Biochemist: The target is ribose-5-phosphate isomerase from Clostridium kluyveri, possibly just one domain of it, and the binder is an antibody Fv.

Target sequence: MKRYFTDKEKVYCKIIDILCEYKGLHKQDLLQILKDRSCKHLYFLLIKKYKCCDLELIQKDFPLLNKNNIKNNIKKAEEKLLLNKHIREMYFEAEEILNKAK

Starting design: VH: QVQLVESGPALVKPTQTLTLTCSFSGFSVSTSVMTVSWIRQPPGKALEWLALIGIFGDKFYSSSLKTRLTISKDTSKSQVVLTMTNMDPVDTATYYCARIRLSSKNGDYAIDLWGRGTLVTVSS VL: QPVLTQPPSASGTPGQRVTISCSGSSSNIGSLDVSWYQQVPGTAPKLLIYGDNRRGSGVPDRFSGSKSATSASLAISGLQSEDEADYYCAALDSSRSGSEVFGGGTKLTVL

Computed backbone of the complex, before any changes:
Amino acid sequence: MKRYFTDKEKVYCKIIDILCEYKGLHKQDLLQILKDRSCKHLYFLLIKKYKCCDLELIQKDFPLLNKNNIKNNIKKAEEKLLLNKHIREMYFEAEEILNKAK
Amino acid sequence: QVQLVESGPALVKPTQTLTLTCSFSGFSVSTSVMTVSWIRQPPGKALEWLALIGIFGDKFYSSSLKTRLTISKDTSKSQVVLTMTNMDPVDTATYYCARIRLSSKNGDYAIDLWGRGTLVTVSS
Amino acid sequence: QPVLTQPPSASGTPGQRVTISCSGSSSNIGSLDVSWYQQVPGTAPKLLIYGDNRRGSGVPDRFSGSKSATSASLAISGLQSEDEADYYCAALDSSRSGSEVFGGGTKLTVL
Repeated sequence: MKRYFTDKEKVYCKIIDILCEYKGLHKQDLLQILKDRSCKHLYFLLIKKYKCCDLELIQKDFPLLNKNNIKNNIKKAEEKLLLNKHIREMYFEAEEILNKAK
Repeated sequence: QVQLVESGPALVKPTQTLTLTCSFSGFSVSTSVMTVSWIRQPPGKALEWLALIGIFGDKFYSSSLKTRLTISKDTSKSQVVLTMTNMDPVDTATYYCARIRLSSKNGDYAIDLWGRGTLVTVSS
Repeated sequence: QPVLTQPPSASGTPGQRVTISCSGSSSNIGSLDVSWYQQVPGTAPKLLIYGDNRRGSGVPDRFSGSKSATSASLAISGLQSEDEADYYCAALDSSRSGSEVFGGGTKLTVL
């Protein structure tokens, strides 16, 4: 089945690729992204940064997340960006990778 | 050169709303990982943190003052605005805006640039 | 009421070493970075130390910071008259939704 990706969907796929590469995950094991706290925070920061917060887009990979879950996880991730050195390092490294892909 | 400048009224009456503006210049906002904070200092007293707005527009407030504070960012004007309602004489202080740099190197957090401050006196 | 505790004053003579303590809790100093700011009277604060022990830009190496458990210390060696100022420690506090907390300040007098 062929499918057009929007620019947003292309960026989202790159976000997933970065996270999977970070943890040595195959794409079929995407649920592991939400089990690792650092990876989970990074996911929500990146979808916020690159405006990939559409429920339909997110639920394709994480069908149990709803609007409130996403909002609350983004808010928590933003707090962790402020409070956690490791999250800051991971986020800015990922941002650099994503900005080069343009 | 990078600069932060606070602007607003020098005198406010009790119960009025204070609006302060932090203007910043001398750097490109598009490449900056800039977080802006407001801090006040009553005459002869210690520094007190008020609010912070992060790079995503995420907002954090002092728990004791949360109901009176609103922080926002006007990206078109390179400004951050703080609003504080129901001013009282105990709120007389020098108000500072400050840049927080979040470094990609080592993940450091620092308030590395302070404005000159603006004195706000609350009096009848 | 400042969240971090500092002595209200400290003093020394030129050439001496002076330390200023800063006491906090597990939710701030115990788990998050400490920074130190110098404020010459009538001026805005200036960054001295960040990341517990890293000097800010242009800060002489006679200023040093350290941390142990929930306490931090600023040391000033080779004390000079220009070091006469107020000194504030600061840290983020995870129990306060990411607010920054400051010490009450220490007035350093150079005799």

Where does the antibody sit?

Structural biologist: On a helical surface where hydrophobic L81, L82, L83 and F92 lie among charged E78, E79, K85 and R88. Binder residues always carry VH or VL here, and unprefixed residues are the target's. Numbering runs sequentially along each chain, not by an antibody scheme. All the structures and outcomes are computed, not measured.

Biochemist: Does combining VH S104A, VH D108L and VL D33Y improve affinity?

Structural biologist: No, predicted affinity drops, so the starting design stays. There, VH S104 rests against F92, while VH D108 and VL D33 form salt bridges with K85. Removing both acids may leave that lysine uncompensated, but the variant cannot be placed reliably, so its contacts are unknown.

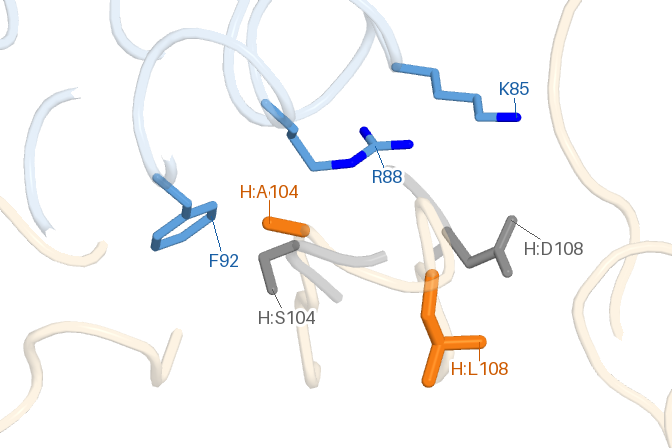
VH S104A and VH D108L near target K85, R88 and F92, with old side chains gray, new ones orange and target residues blue. The close-ups each come from a single predicted structure, whose polar contacts are dashed; the text follows the consensus of the predictions, so the two can differ.

Biochemist: How does binding shift, if at all, with VH D58Y and VL L32I?

Structural biologist: Predicted binding hardly shifts, and neither is kept. VH D58 sits close to the like-charged E78, whereas the tyrosine lies against I74 and K75. VL I32 still touches L83. Backbone hydrogen bonds appear to E78 and E79, but lost contacts with L81, L82 and F92 may offset them.

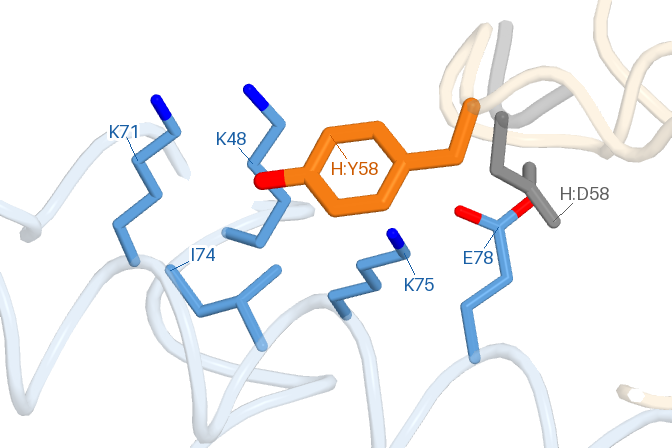
VH D58Y near target I74, K75 and E78.

Biochemist: Is the binder improved by VH L102W with VL L92Q?

Structural biologist: It appears not; predicted binding worsens. VH L102 lies against R88 and F92, and VL L92 covers L82 and L83. The variant has no trustworthy pose. Tryptophan may be too bulky, or glutamine too polar for that hydrophobic patch. Both leucines stay.

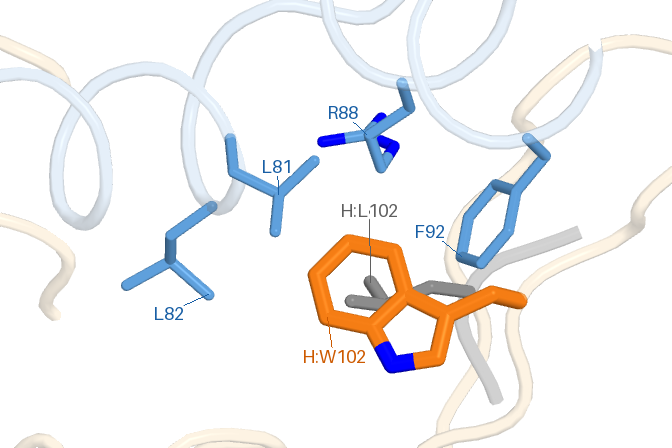
VH L102W near target L81, L82, R88 and F92.

Biochemist: True or false: the variant with VH I55L, VH Y109D and VL D33I binds less tightly than the best design so far.

Structural biologist: True, it is predicted to bind far less tightly and is dropped. Originally, VH I55 touches L81 and F92, VH Y109 touches L82, and VL D33 pairs with K85. Putting a charge beside L82 or losing the salt bridge could be costly, but the new arrangement is too uncertain to say.

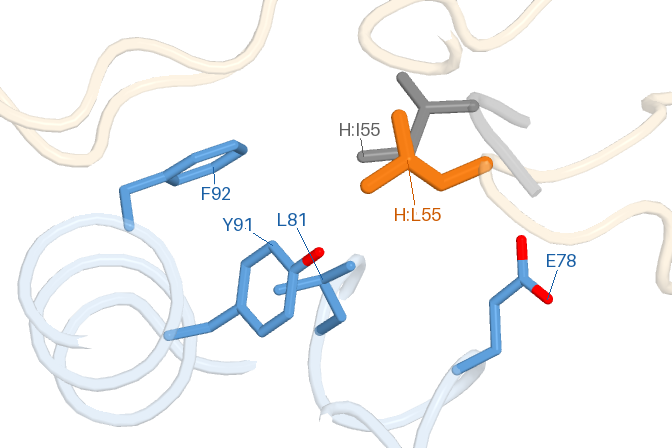
VH I55L near target E78, L81, Y91 and F92.

Biochemist: Do VH I55V and VL S94Q improve affinity?

Structural biologist: No, predicted affinity is steady, so neither is adopted. The shorter valine loses F92 and only grazes L81, while VL Q94, like the serine, stays at the fringe of E79 and L83. A new hydrogen bond from VH S32 to E95 may compensate.

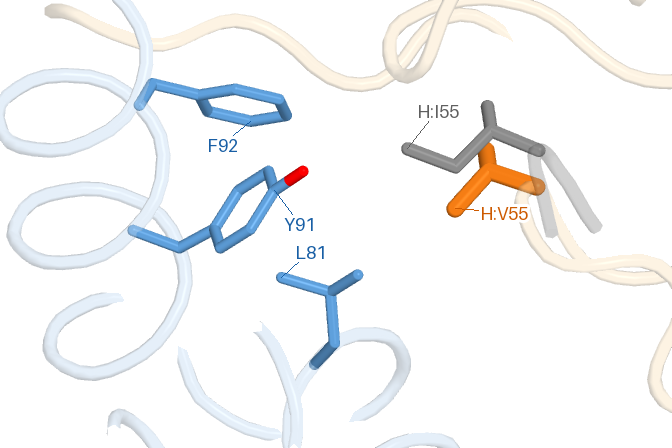
VH I55V near target L81, Y91 and F92.

Biochemist: Which way, if any, does binding move with VH G107L?

Structural biologist: Upward in the prediction, making this the best design so far. The leucine keeps glycine's backbone hydrogen bond to R88 and adds contact with K85, R88 and E89. It probably fills empty space along the hydrocarbon stems of those charged side chains. Nearby, VH S104 trades its F92 contact for a hydrogen bond to E96.

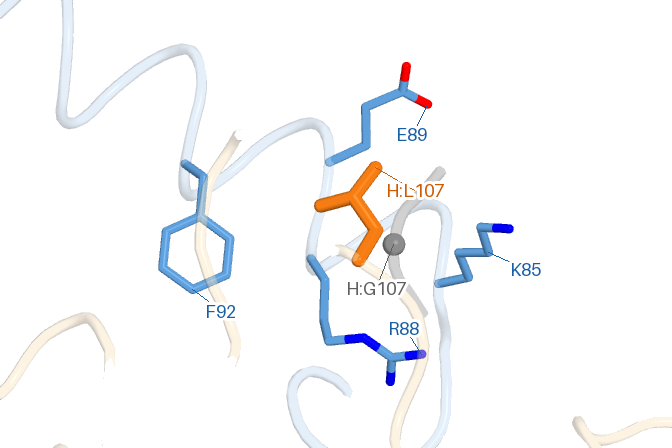
VH G107L near target K85, R88, E89 and F92.

Biochemist: Is that design improved by VH F56Y, VH L102I and VL L32F?

Structural biologist: It appears not; predicted binding worsens sharply, and all are discarded. VH F56 nestles among L45, K48, K49, E78, L81 and Y91, where an added hydroxyl might not fit. Yet reshaping VH L102 against R88 and F92, or enlarging VL L32 against L83, could also be responsible. No dependable pose emerges to settle it.

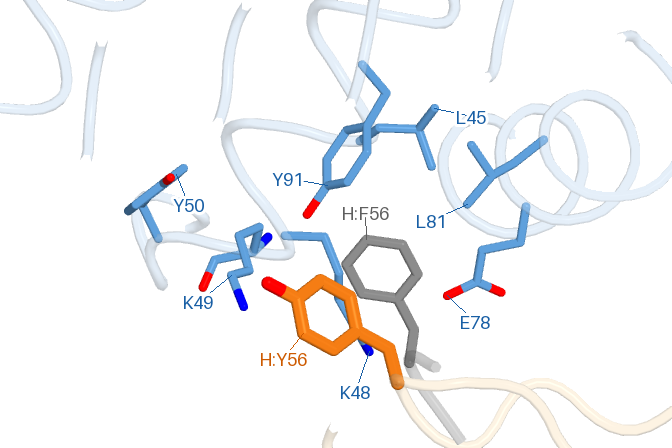
VH F56Y, with the variant laid onto the earlier design's pose, near target L45, K48, K49, E78, L81 and Y91.

Biochemist: True or false: VH S103R with VH D108N weakens binding.

Structural biologist: False; modelled binding is roughly equal, and the pair is not kept. Where VH S103 only brushes F92, arginine lies against it and forms a salt bridge with E95. Neutral VH N108, however, gives up the salt bridge with K85. Gain and loss may cancel.

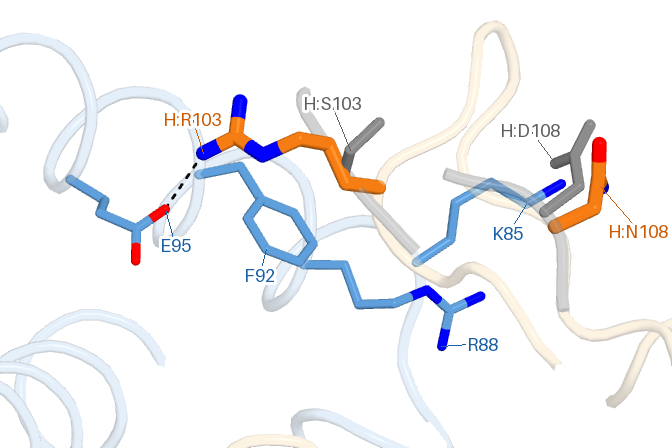
VH S103R and VH D108N near target K85, R88, F92 and E95.

Biochemist: Does VH D58G with VL L32Q improve affinity?

Structural biologist: Yes, predicted affinity improves, and both carry forward. Glycine removes the acid beside E78, and the backbones of VH I55, VH F56 and VH G58 now hydrogen-bond to that glutamate. VL Q32 keeps the L83 contact and adds a hydrogen bond to its backbone. Relieving repulsion plausibly helps, but the VH D58Y trial also removes that charge without a net gain, so neither substitution can take sole credit.

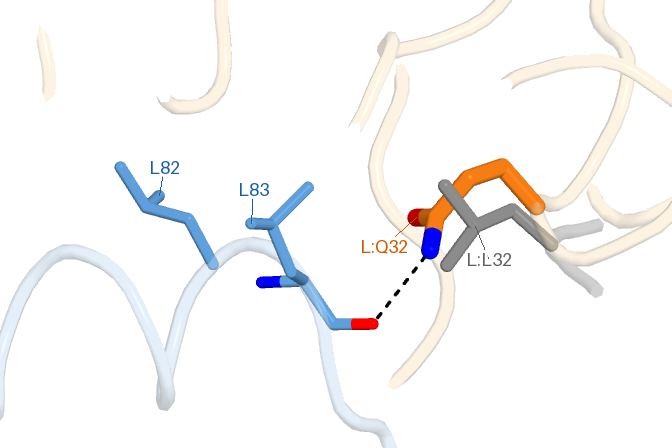
VL L32Q near target L82 and L83.

Biochemist: How does binding respond to VH I55S, VH S104K and VL G98A?

Structural biologist: It shifts upward in the prediction, and this becomes the best design so far. VH S55 retains the backbone bond to E78. VH K104 exchanges serine's hydrogen bond with E96 for a salt bridge with E95, laying its long chain against F92. VL A98 settles onto E79 and L83, which glycine scarcely reaches, and its backbone bonds to E79. Their separate contributions are unresolved.

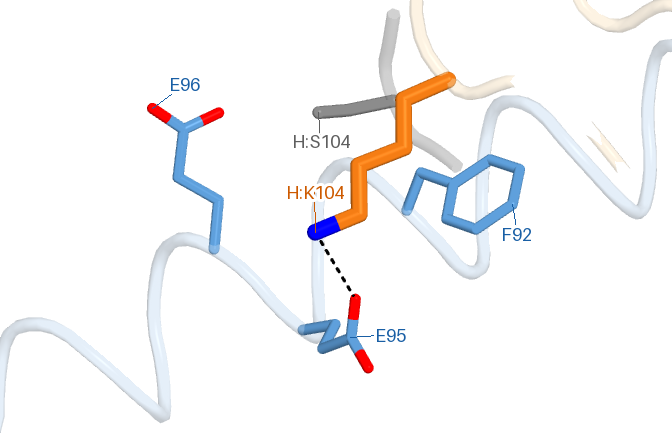
VH S104K near target F92, E95 and E96.

Biochemist: Is the binder improved by VH S103T and VH D108L?

Structural biologist: It appears not; predicted binding is about the same, so neither stays. VH T103, like serine, only skims F92. VH L108 replaces the K85 salt bridge with nonpolar contact, which may be a fair exchange while VL D33 remains available to balance the lysine.

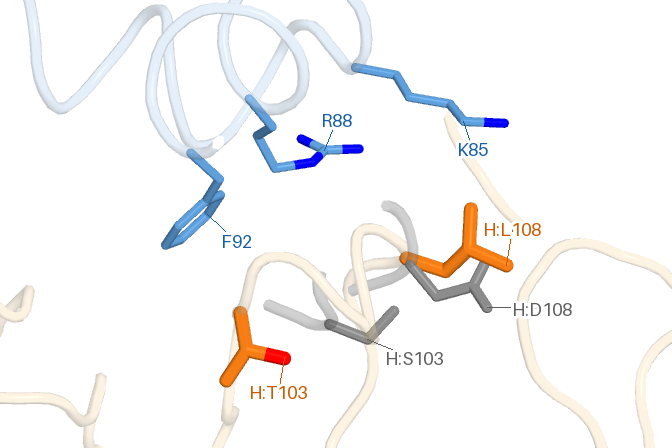
VH D108L and VH S103T near target K85, R88 and F92.

Biochemist: True or false: the VH G54S variant binds less tightly than the best design so far.

Structural biologist: True, predicted binding is weaker, and glycine stays. VH G54 hardly meets E78, and serine finds no stable target contact, yet VH S55, VH F56 and VH G57 all lose their backbone bonds to E78. Glycine probably permits the loop shape that cradles this glutamate.

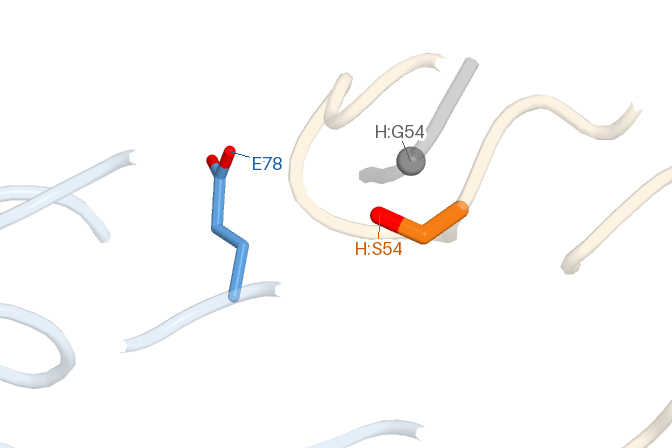
VH G54S near target E78.

Biochemist: Does VL D93E improve affinity?

Structural biologist: No, computed affinity is steady, and aspartate stays. Either acid makes only glancing contact with L83, so lengthening the side chain while keeping its charge seems to offer the target nothing new.

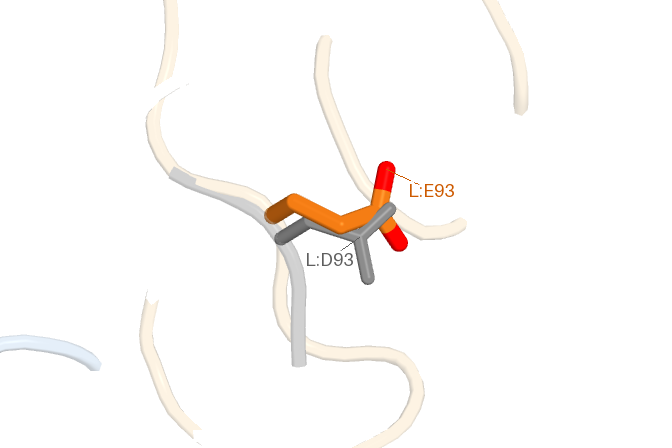
VL D93E, with no target residue close enough to be drawn.

Biochemist: How does binding shift, if at all, with VH F60V?

Structural biologist: Downward in the prediction, so phenylalanine is retained. Its ring spans K75, E79 and L82, whereas valine meets E79 and L83. VH F56 also loses L81 and Y91, and VH D108 loses its salt bridge with K85. The ring may therefore help seat the wider interface.

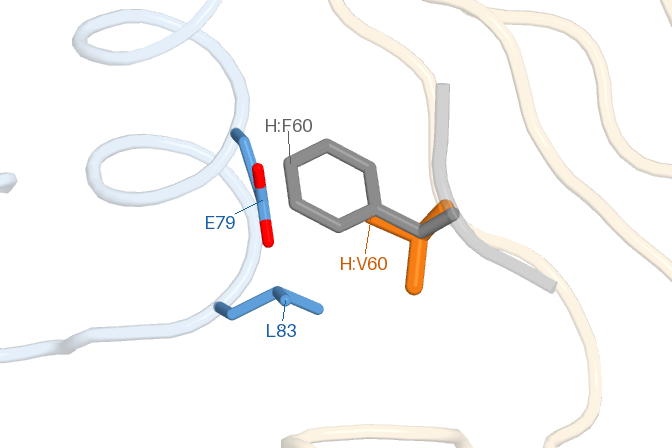
VH F60V, with the old binder laid onto the new pose, near target E79 and L83.

Biochemist: Is the binder improved by VH F56N, VH N106E and VH L107Y?

Structural biologist: It appears not; predicted binding is far worse, and the set is rejected. VH N56 bonds to the L45 backbone and touches L45 and Y91, but leaves the rest of phenylalanine's pocket, and the loop's backbone bonds to E78 vanish. VH E106 loses a marginal contact with K85, and VH Y107 keeps leucine's contacts except K85. Losing the VH F56 ring is the likeliest cause, though this trial does not isolate it.

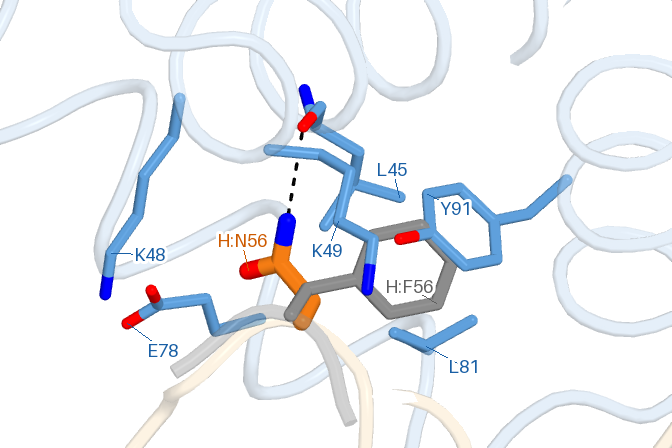
VH F56N, with the old binder laid onto the new pose, near target L45, K48, K49, E78, L81 and Y91.

Biochemist: True or false: VH S55H with VH L107N weakens binding.

Structural biologist: False; predicted binding is roughly equal, and neither is taken up. VH H55 keeps the backbone bond to E78 and adds a hydrogen bond to K49. VH N107 covers less surface than leucine but adds hydrogen bonds to R88 and the K85 backbone. Polar contacts may be standing in for nonpolar ones.

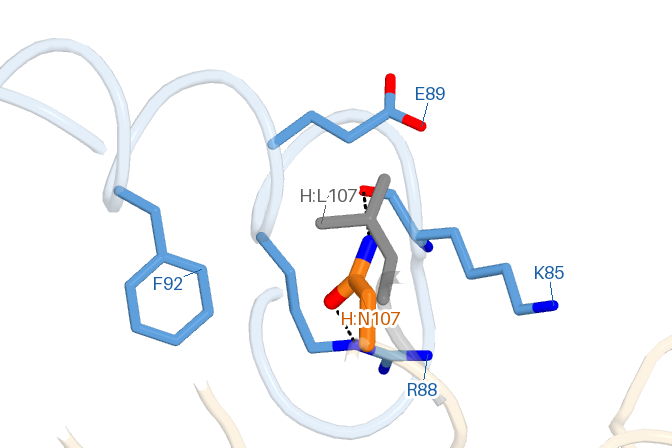
VH L107N near target K85, R88, E89 and F92.

Biochemist: Do VH G57R and VH D108L improve affinity?

Structural biologist: No, predicted affinity is steady, so both are left out. VH R57 loses glycine's backbone bond to E78 and only brushes K48 and E78, while VH L108 again swaps the salt bridge for nonpolar contact with K85. New contacts from VH V33 to L81, Y91 and F92 may make up the difference.

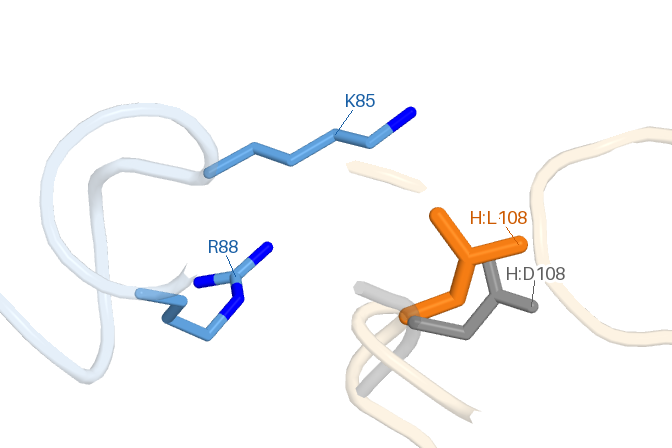
VH D108L near target K85 and R88.

Biochemist: Which design is best overall?

Structural biologist: The one carrying VH I55S, VH D58G, VH S104K, VH G107L, VL L32Q and VL G98A. It is predicted to bind far better than the start, with a confidently modelled interface.

Final design: VH: QVQLVESGPALVKPTQTLTLTCSFSGFSVSTSVMTVSWIRQPPGKALEWLALIGSFGGKFYSSSLKTRLTISKDTSKSQVVLTMTNMDPVDTATYYCARIRLSKKNLDYAIDLWGRGTLVTVSS VL: QPVLTQPPSASGTPGQRVTISCSGSSSNIGSQDVSWYQQVPGTAPKLLIYGDNRRGSGVPDRFSGSKSATSASLAISGLQSEDEADYYCAALDSSRSASEVFGGGTKLTVL

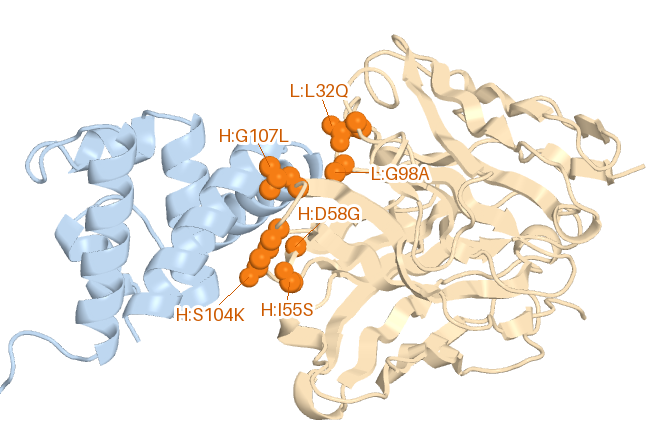
The whole final complex, with the target pale blue, the binder pale orange and side chains that differ from the start as orange spheres.

Biochemist: What does this target want from a binder?

Structural biologist: The predictions favor a VH loop that offers its backbone to E78, with glycine at VH 54 and, less certainly, at VH 58. They favor phenylalanine at VH 56, in the pocket lined by L45, L81 and Y91, and at VH 60, across K75, E79 and L82. VH 107 benefits from a side chain reaching K85 and R88. Leucine has the clearest support, though asparagine is tolerated alongside VH S55H.

The favored design also covers L82 and L83 with VH L102, VH Y109 and VL L92, and meets K85 with VL D33 and VH D108, the latter apparently replaceable. Lysine at VH 104 for F92 and E95, glutamine at VL 32 for the L83 backbone and alanine at VL 98 for E79 are favored too, but only as tested in combination.

The predictions argue against adding a side chain at VH 54 or shrinking VH F60. More tentatively, because those substitutions come in groups, they argue against making VH F56 or the contacts around L82 more polar, and against removing both acids beside K85.